Student: The target is a YwbE family protein from Fluviicola, possibly just one domain of it. Its site is a patch of strands and neighboring loops, and the binder is a nanobody.

Target sequence: MKPERKDIKPGMIVLFIQKKHQSSGELTEGIVKSLLTSAPSHPHGIKIMTVDKLVGRVVEIVDSEVD

Starting nanobody: QVQLVESGGGLVQPGGSLRLSCAASGSDFRSSSMGWYRQAPGKQRELVAHIFSKTVTIYADSVKGRFTISRDNAKNTVYLQMNSLKPEDTAVYYCNERPRTWSTVISPRDEGYGSWGQGTQVTVSS

This is the structural model for those sequences.
């Protein structure tokens, strides 16, 4: 099950799938800056923006040891 | 600035085991994801295993079930335990470090980027 909105906080390191990688399934690792959707869950994952301004949907939380 | 030193390579018979180590210096190890890549003569460098956290790892299909990547943050070291070795595993194995301050695509087709060690030779032969 993909992480829910309540589990994702700014500063967390996540694996996410960018829109351009939807068909390939390629993963990107990045640091969450903000959550872009308000729904508590989504079948494709919660949409986030990273600190370096990439956008994608979270598939896994990698490291909760942040800041 | 970041320096990575691999060790643990050698000559081993098919079916044998080796444990590679990669010691990191000059980086915030807990802020980095680490990987092992390998390159046989005349071939492209390929991902073997990547570790994002103690519990989040990716393996190449060719090594799943045989190789285990782990990290020891207290020692700034990443390990690759290689079991059931085959002649096809013969290659120079490189340690790779990627700082997490920038987003990074992780792909089995990718040659990787970031900081690299000088490599350690693994030879699997009778």
């Amino acid at each position: 099950m993909k992480p829910e909105r309540k589990d994702i906080k700014p500063g967390m390191i996540v694996l996410f799938i960018q829109k351009k990688h939807q068909s390939s399934g390629e993963l990107t690792e990045g640091i969450v800056k903000s959550l872009l959707t308000s729904a508590p869950s989504h079948p494709h994952g919660i949409k986030i923006m990273t600190v370096d301004k990439l956008v994608g949907r979270v598939v896994e939380i990698v490291d909760s040891e942040v800041d | 600035q970041v320096q990575l030193v691999e060790s643990g390579g050698g000559l081993v018979q098919p079916g044998g085991s080796l444990r590679l180590s990669c010691a990191a210096s000059g980086s915030d190890f807990r802020s980095s994801s680490m990987g092992w890549y390998r390159q046989a003569p005349g071939k492209q460098r390929e991902l073997v295993a990547h570790i994002f956290s103690k519990t989040v790892t990716i393996y190449a299909d060719s090594v799943k079930g045989r190789f285990t990547i782990s990290r020891d943050n207290a020692k700034n070291t990443v390990y690759l335990q290689m079991n059931s070795l085959k002649p096809e595993d013969t290659a120079v194995y490189y340690c790779n470090e990627r700082p997490r301050t920038w987003s990074t695509v992780i792909s089995p087709r990718d040659e990787g980027y970031g900081s690299w060690g000088q490599g350690t030779q693994v030879t699997v032969s009778s």

How do they meet?

Tutor: All structures and binding effects here are computational predictions, with no experimental measurements behind them. Numbering runs sequentially along each chain, without an antibody scheme. The binder's CDR3 loop lies along a target strand, forming backbone hydrogen bonds with Leu27 and Glu29, while CDR2 rests against the target's Glu29 and Val62. Each step is compared with the parent sequence, the best design so far.

Student: What happens with glutamate in place of Ser107 in the binder's CDR3?

Tutor: The swap is computed to be unfavorable. Serine hydrogen-bonds to the target's Glu26, whereas the variant has no reliable placement. Two neighboring negative charges probably repel.

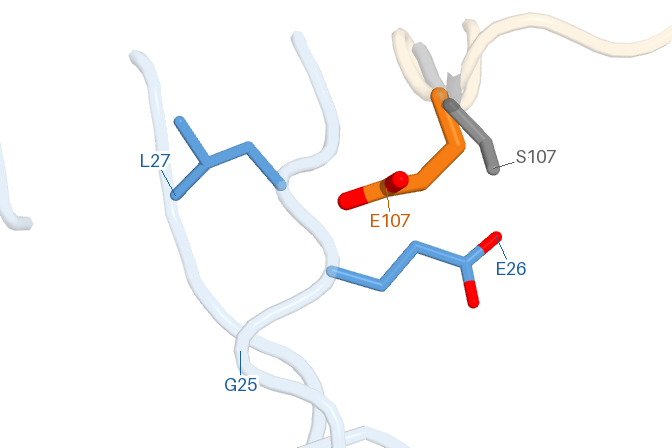
Glutamate in place of Ser107 near the target's Glu26 and Leu27, with the old side chain gray, the new one orange and target residues blue. Each close-up shows one of several predicted models, with close polar atoms joined by dashes; only those that persist from model to model count as bonds in the text.

Student: And valine in place of Ser53, in CDR2?

Tutor: That is computed to be unfavorable. Serine sits against the target's Val62, and with valine the binding arrangement becomes uncertain. Another hydrophobic group might seem suitable there, but its branching may crowd the contact.

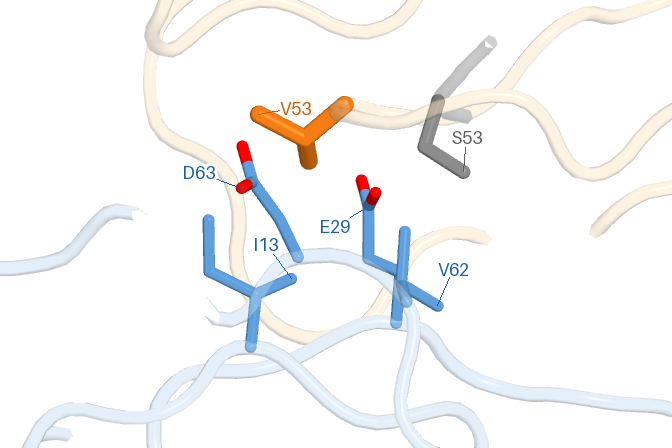
Valine in place of Ser53, laid onto the earlier pose, with the target's Ile13, Glu29 and Val62.

Student: What about arginine in place of Ser33, in CDR1?

Tutor: It is computed to be unfavorable. Serine only grazes the target's Glu29, and the arginine variant cannot be positioned with confidence. The charges are complementary, but there may be too little room.

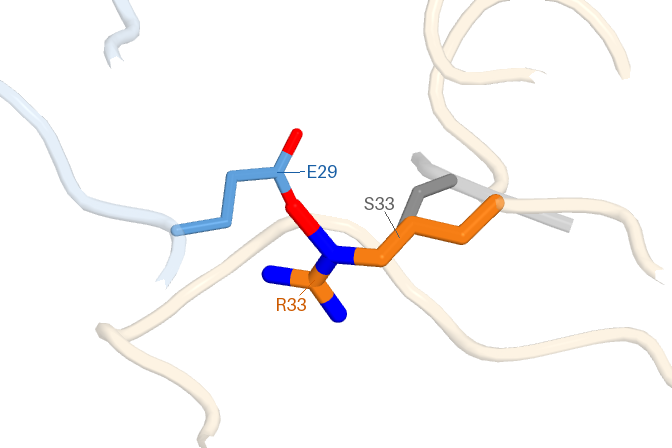
Arginine in place of Ser33, with the target's Glu29.

Student: How does asparagine in place of Arg100, in CDR3, fare?

Tutor: The effect is computed to be unfavorable. Arginine lies against the target's Ile13 and forms a salt bridge with Glu29. Short, neutral asparagine offers neither that reach nor that charge, which may be why no dependable complex emerges.

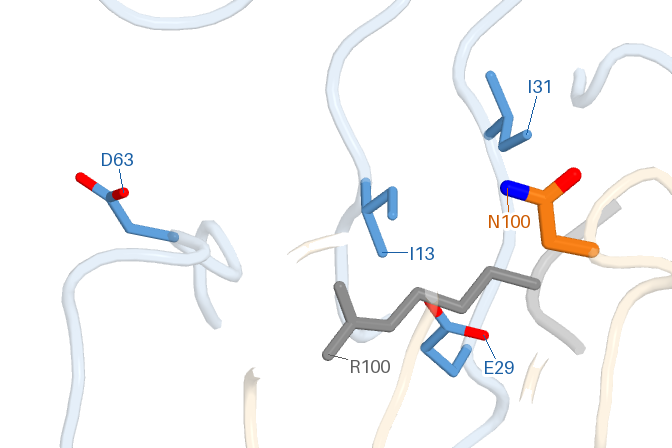
Asparagine in place of Arg100, with the target's Ile13, Glu29 and Ile31.

Student: And alanine in place of Ser33?

Tutor: This is computed to be neutral, so the parent sequence stays. The faint touch on the target's Glu29 gives way to no consistent contact. Together with arginine, this suggests that small size matters more than the hydroxyl in this parent.

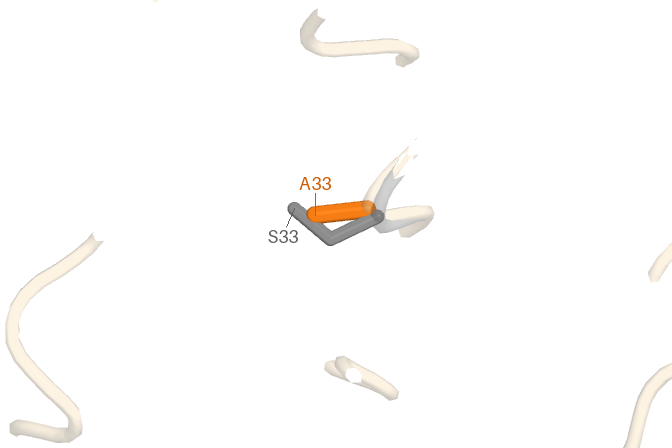
Alanine in place of Ser33, with the old binder laid onto the new pose and no target residue close enough to draw.

Student: What does aspartate in place of Ser103 do in CDR3?

Tutor: It is computed to be unfavorable. Serine hydrogen-bonds to the target's Asp52 through both backbone and side chain, and touches Leu54. Aspartate leaves the pose unresolved, plausibly because it replaces a hydrogen-bond donor with a repelling charge.

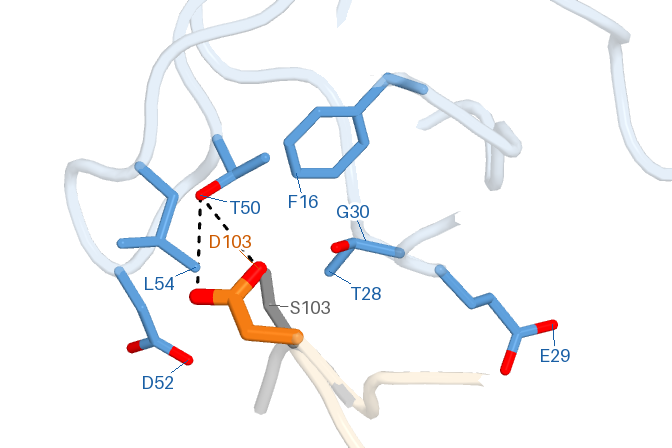
Aspartate in place of Ser103, with the target's Thr50, Asp52 and Leu54.

Student: And glycine in place of Ser103?

Tutor: That too is computed to be unfavorable, with no trustworthy pose. Glycine brings no charge, so repulsion cannot explain both results. The shared loss is the hydroxyl that bonds to the target's Asp52.

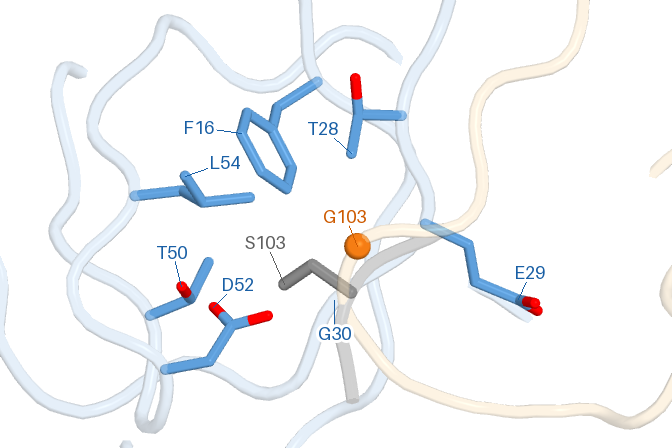
Glycine in place of Ser103, with the target's Thr50, Asp52 and Leu54.

Student: Suppose glycine in place of Ser103 comes with phenylalanine in place of Thr104?

Tutor: The pair is computed to be unfavorable. In the parent, serine holds the target's Asp52 and threonine pairs backbone to backbone with Glu29; the variant has no clear placement. Glycine is already harmful alone, so phenylalanine's own effect is unknown.

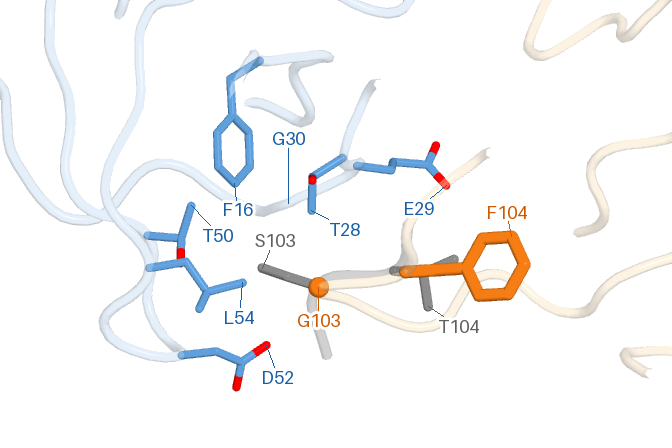
Glycine in place of Ser103 and phenylalanine in place of Thr104, with the target's Thr28, Glu29 and Asp52.

Student: What about tyrosine in place of Ile106, further along CDR3?

Tutor: Tyrosine is computed to be unfavorable. Isoleucine's backbone bonds to that of the target's Leu27, and the variant's pose is uncertain. Tyrosine could make the same bond, so the contacts don't explain this; losing isoleucine's preference for strands may contribute.

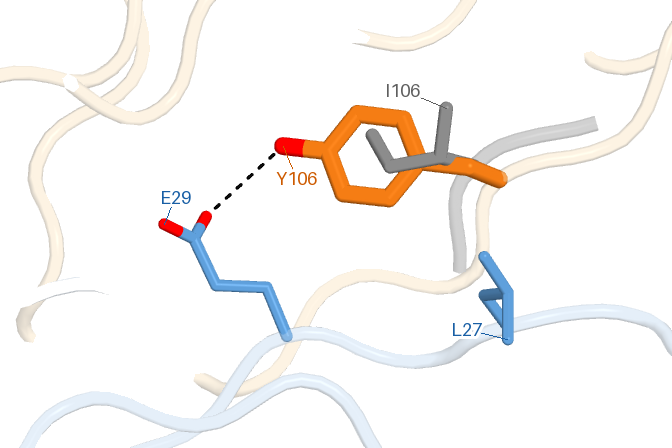
Tyrosine in place of Ile106, with the target's Leu27 and Glu29.

Student: And glycine in place of Ser107 with isoleucine in place of Arg109, both in CDR3?

Tutor: Together they are computed to be favorable, and this becomes the parent sequence. Serine's hydrogen bond and arginine's salt bridge to the target's Glu26 both disappear: glycine only brushes it, and isoleucine has no steady partner.

The binder also shifts. Its His50 gains a hydrogen bond to the target's Glu29, and its Phe52 reaches the target's Ile13 and Ile31. Meanwhile, binder residues Val56, Arg100 and Ser103 lose their packing against the target's Val62, Ile13 and Leu54, respectively. Releasing Glu26 may allow a better overall fit, but neither swap can be credited alone.

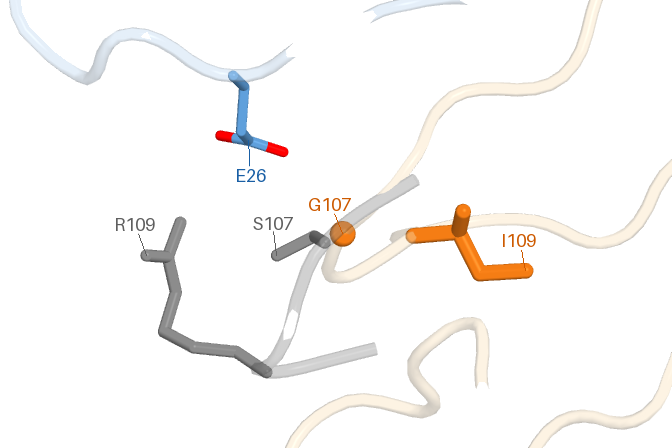
Glycine in place of Ser107 and isoleucine in place of Arg109, with the target's Glu26.

Student: How about leucine in place of Val105, in CDR3?

Tutor: It is computed to be neutral and is not kept. Valine rests on the target's His21, and the longer leucine reaches Glu26 as well. As the pose moves, the binder's Ser33 takes over from His50 in bonding to the target's Glu29, and the binder's Phe52 trades the target's Ile13 and Ile31 for Leu15 and Val62.

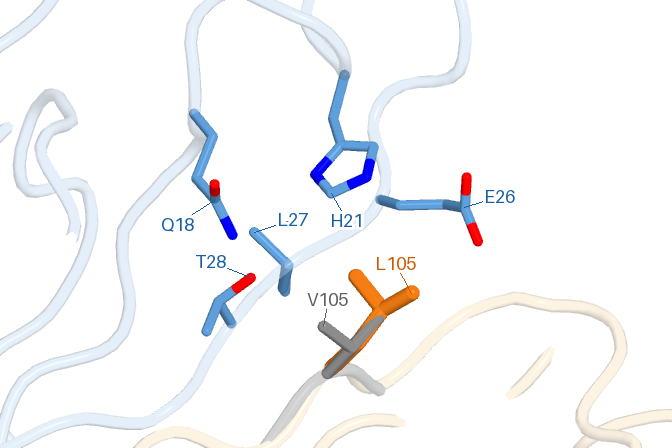
Leucine in place of Val105, with the target's Gln18, His21 and Glu26.

Student: And asparagine in place of His50, in CDR2?

Tutor: The result is computed to be neutral, leaving the parent unchanged. Histidine hydrogen-bonds to the target's Glu29, which asparagine scarcely reaches. The binder's Phe52 also leaves the target's Ile31, and its Arg100 loses a salt bridge with the target's Asp67. These contacts appear dispensable.

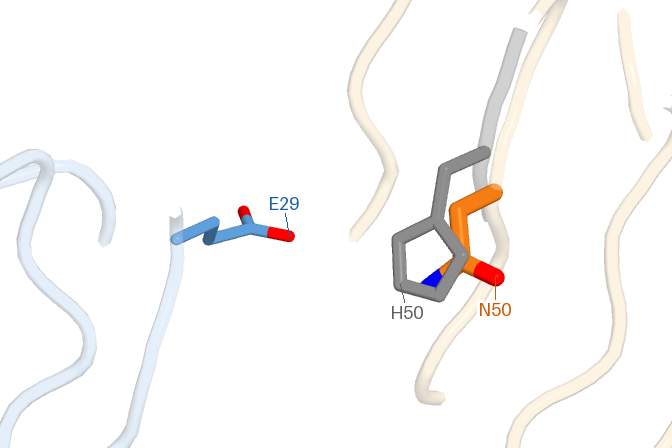
Asparagine in place of His50, with the target's Glu29.

Student: What does serine in place of Thr104 do?

Tutor: This swap is computed to be favorable and joins the parent sequence. Serine drops a methyl group and keeps the backbone bond to the target's Glu29. The pose shifts: the binder's Ser33 replaces His50 at Glu29, and its Phe52 moves from the target's Ile13 and Ile31 to Leu15 and Val62. The neutral leucine swap makes those same exchanges, so they alone don't explain the gain.

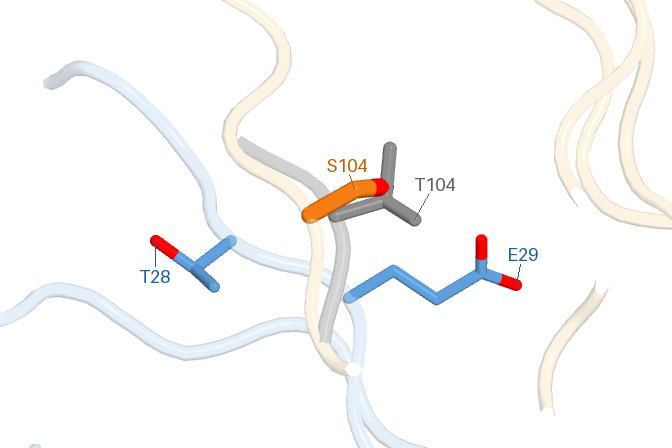
Serine in place of Thr104, with the target's Thr28 and Glu29.

Student: And tyrosine in place of Phe52, in the binder's CDR2?

Tutor: That is computed to be strongly unfavorable. Phenylalanine nestles against the target's Leu15, Glu29 and Val62, while tyrosine yields no convincing complex. Its added hydroxyl may be hard to fit into this largely hydrophobic spot.

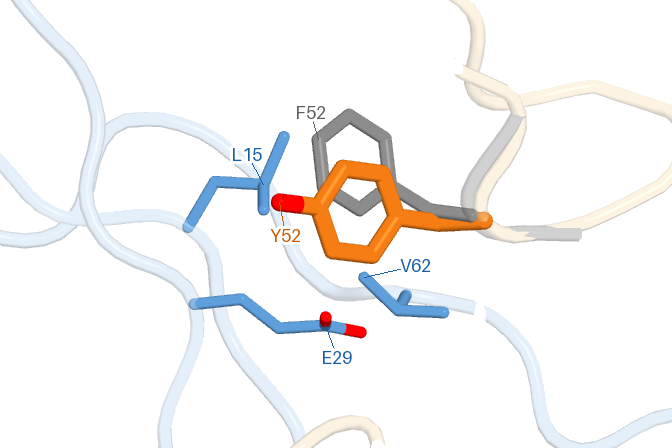
Tyrosine in place of Phe52, laid onto the earlier pose, with the target's Leu15, Glu29 and Val62.

Student: What about threonine in place of Phe52 with glutamate in place of Ser53?

Tutor: The combination is computed to be strongly unfavorable, and its placement is unreliable. Threonine removes the ring covering the target's Leu15 and Val62. Glutamate adds negative charge where serine lightly touches the target's Val62 and Asp63. Either could contribute.

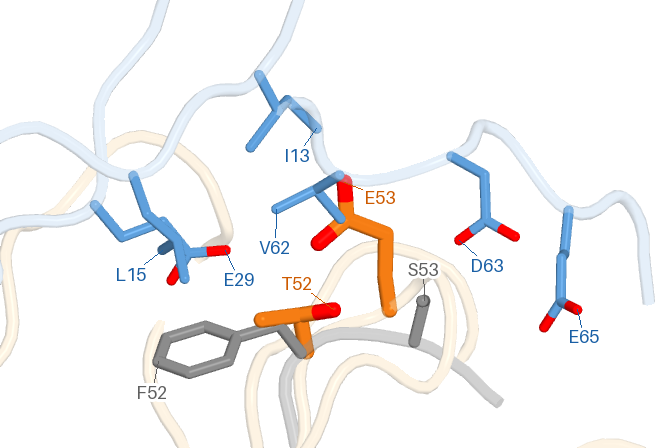
Threonine in place of Phe52 and glutamate in place of Ser53, laid onto the earlier pose, with the target's Leu15, Val62 and Asp63.

Student: And glutamine in place of Phe52?

Tutor: Glutamine is computed to be strongly unfavorable too. The ring's contacts with the target's Leu15, Glu29 and Val62 give way to an undefined pose. Every replacement here introduces a polar group, suggesting that this patch prefers a fully nonpolar partner.

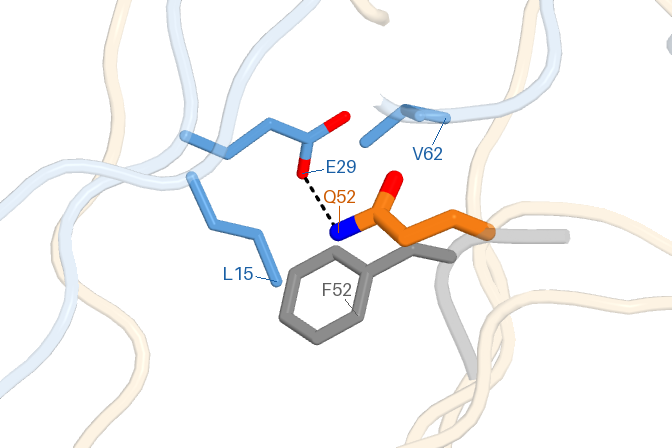
Glutamine in place of Phe52, with the target's Leu15, Glu29 and Val62.

Student: How does alanine in place of Trp102, in CDR3, fare?

Tutor: It is computed to be favorable and is carried forward. Tryptophan leans on the target's Asp52, whereas alanine just skims Asp52 and Glu29. Removing a bulky ring beside a carboxylate may ease crowding, though the contacts alone don't show why it helps.

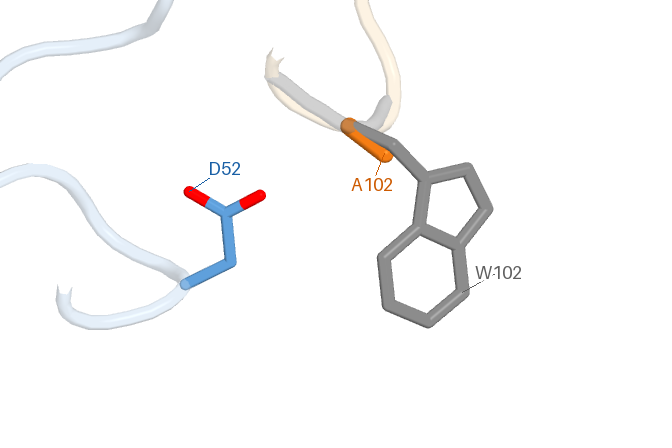
Alanine in place of Trp102, with the target's Asp52.

Student: Which design comes out best overall?

Tutor: The one carrying Ala102, Ser104, Gly107 and Ile109. It is computed to be far more favorable than the start, with moderate confidence in its interface.

Final nanobody: QVQLVESGGGLVQPGGSLRLSCAASGSDFRSSSMGWYRQAPGKQRELVAHIFSKTVTIYADSVKGRFTISRDNAKNTVYLQMNSLKPEDTAVYYCNERPRTASSVIGPIDEGYGSWGQGTQVTVSS

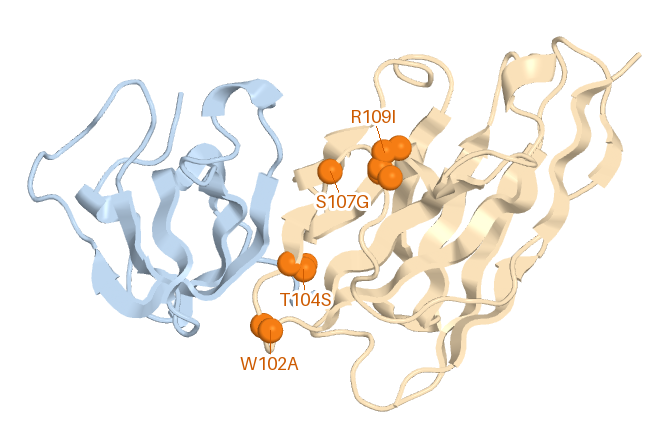
The whole final complex, with the target pale blue, the binder pale orange and side chains that differ from the start as orange spheres.

Student: So what does this target want from a binder?

Tutor: The predictions favor a CDR3 that pairs with the target strand, the binder's Ser104 and Ile106 bonding backbone to backbone with the target's Glu29 and Leu27. Around that, they favor a nonpolar ring at binder position 52 over the target's Leu15 and Val62, a long positive side chain at 100 for the target's Ile13 and Glu29, and a serine hydroxyl at 103 for the target's Asp52.

Small side chains suit binder positions 33, 53, 102 and 104. Glycine at 107 with isoleucine at 109 is preferred despite giving up bonds to the target's Glu26. The predictions argue against polar groups at binder position 52, tyrosine at 106, and negative charges at 103 or 107, where they face the target's own acids.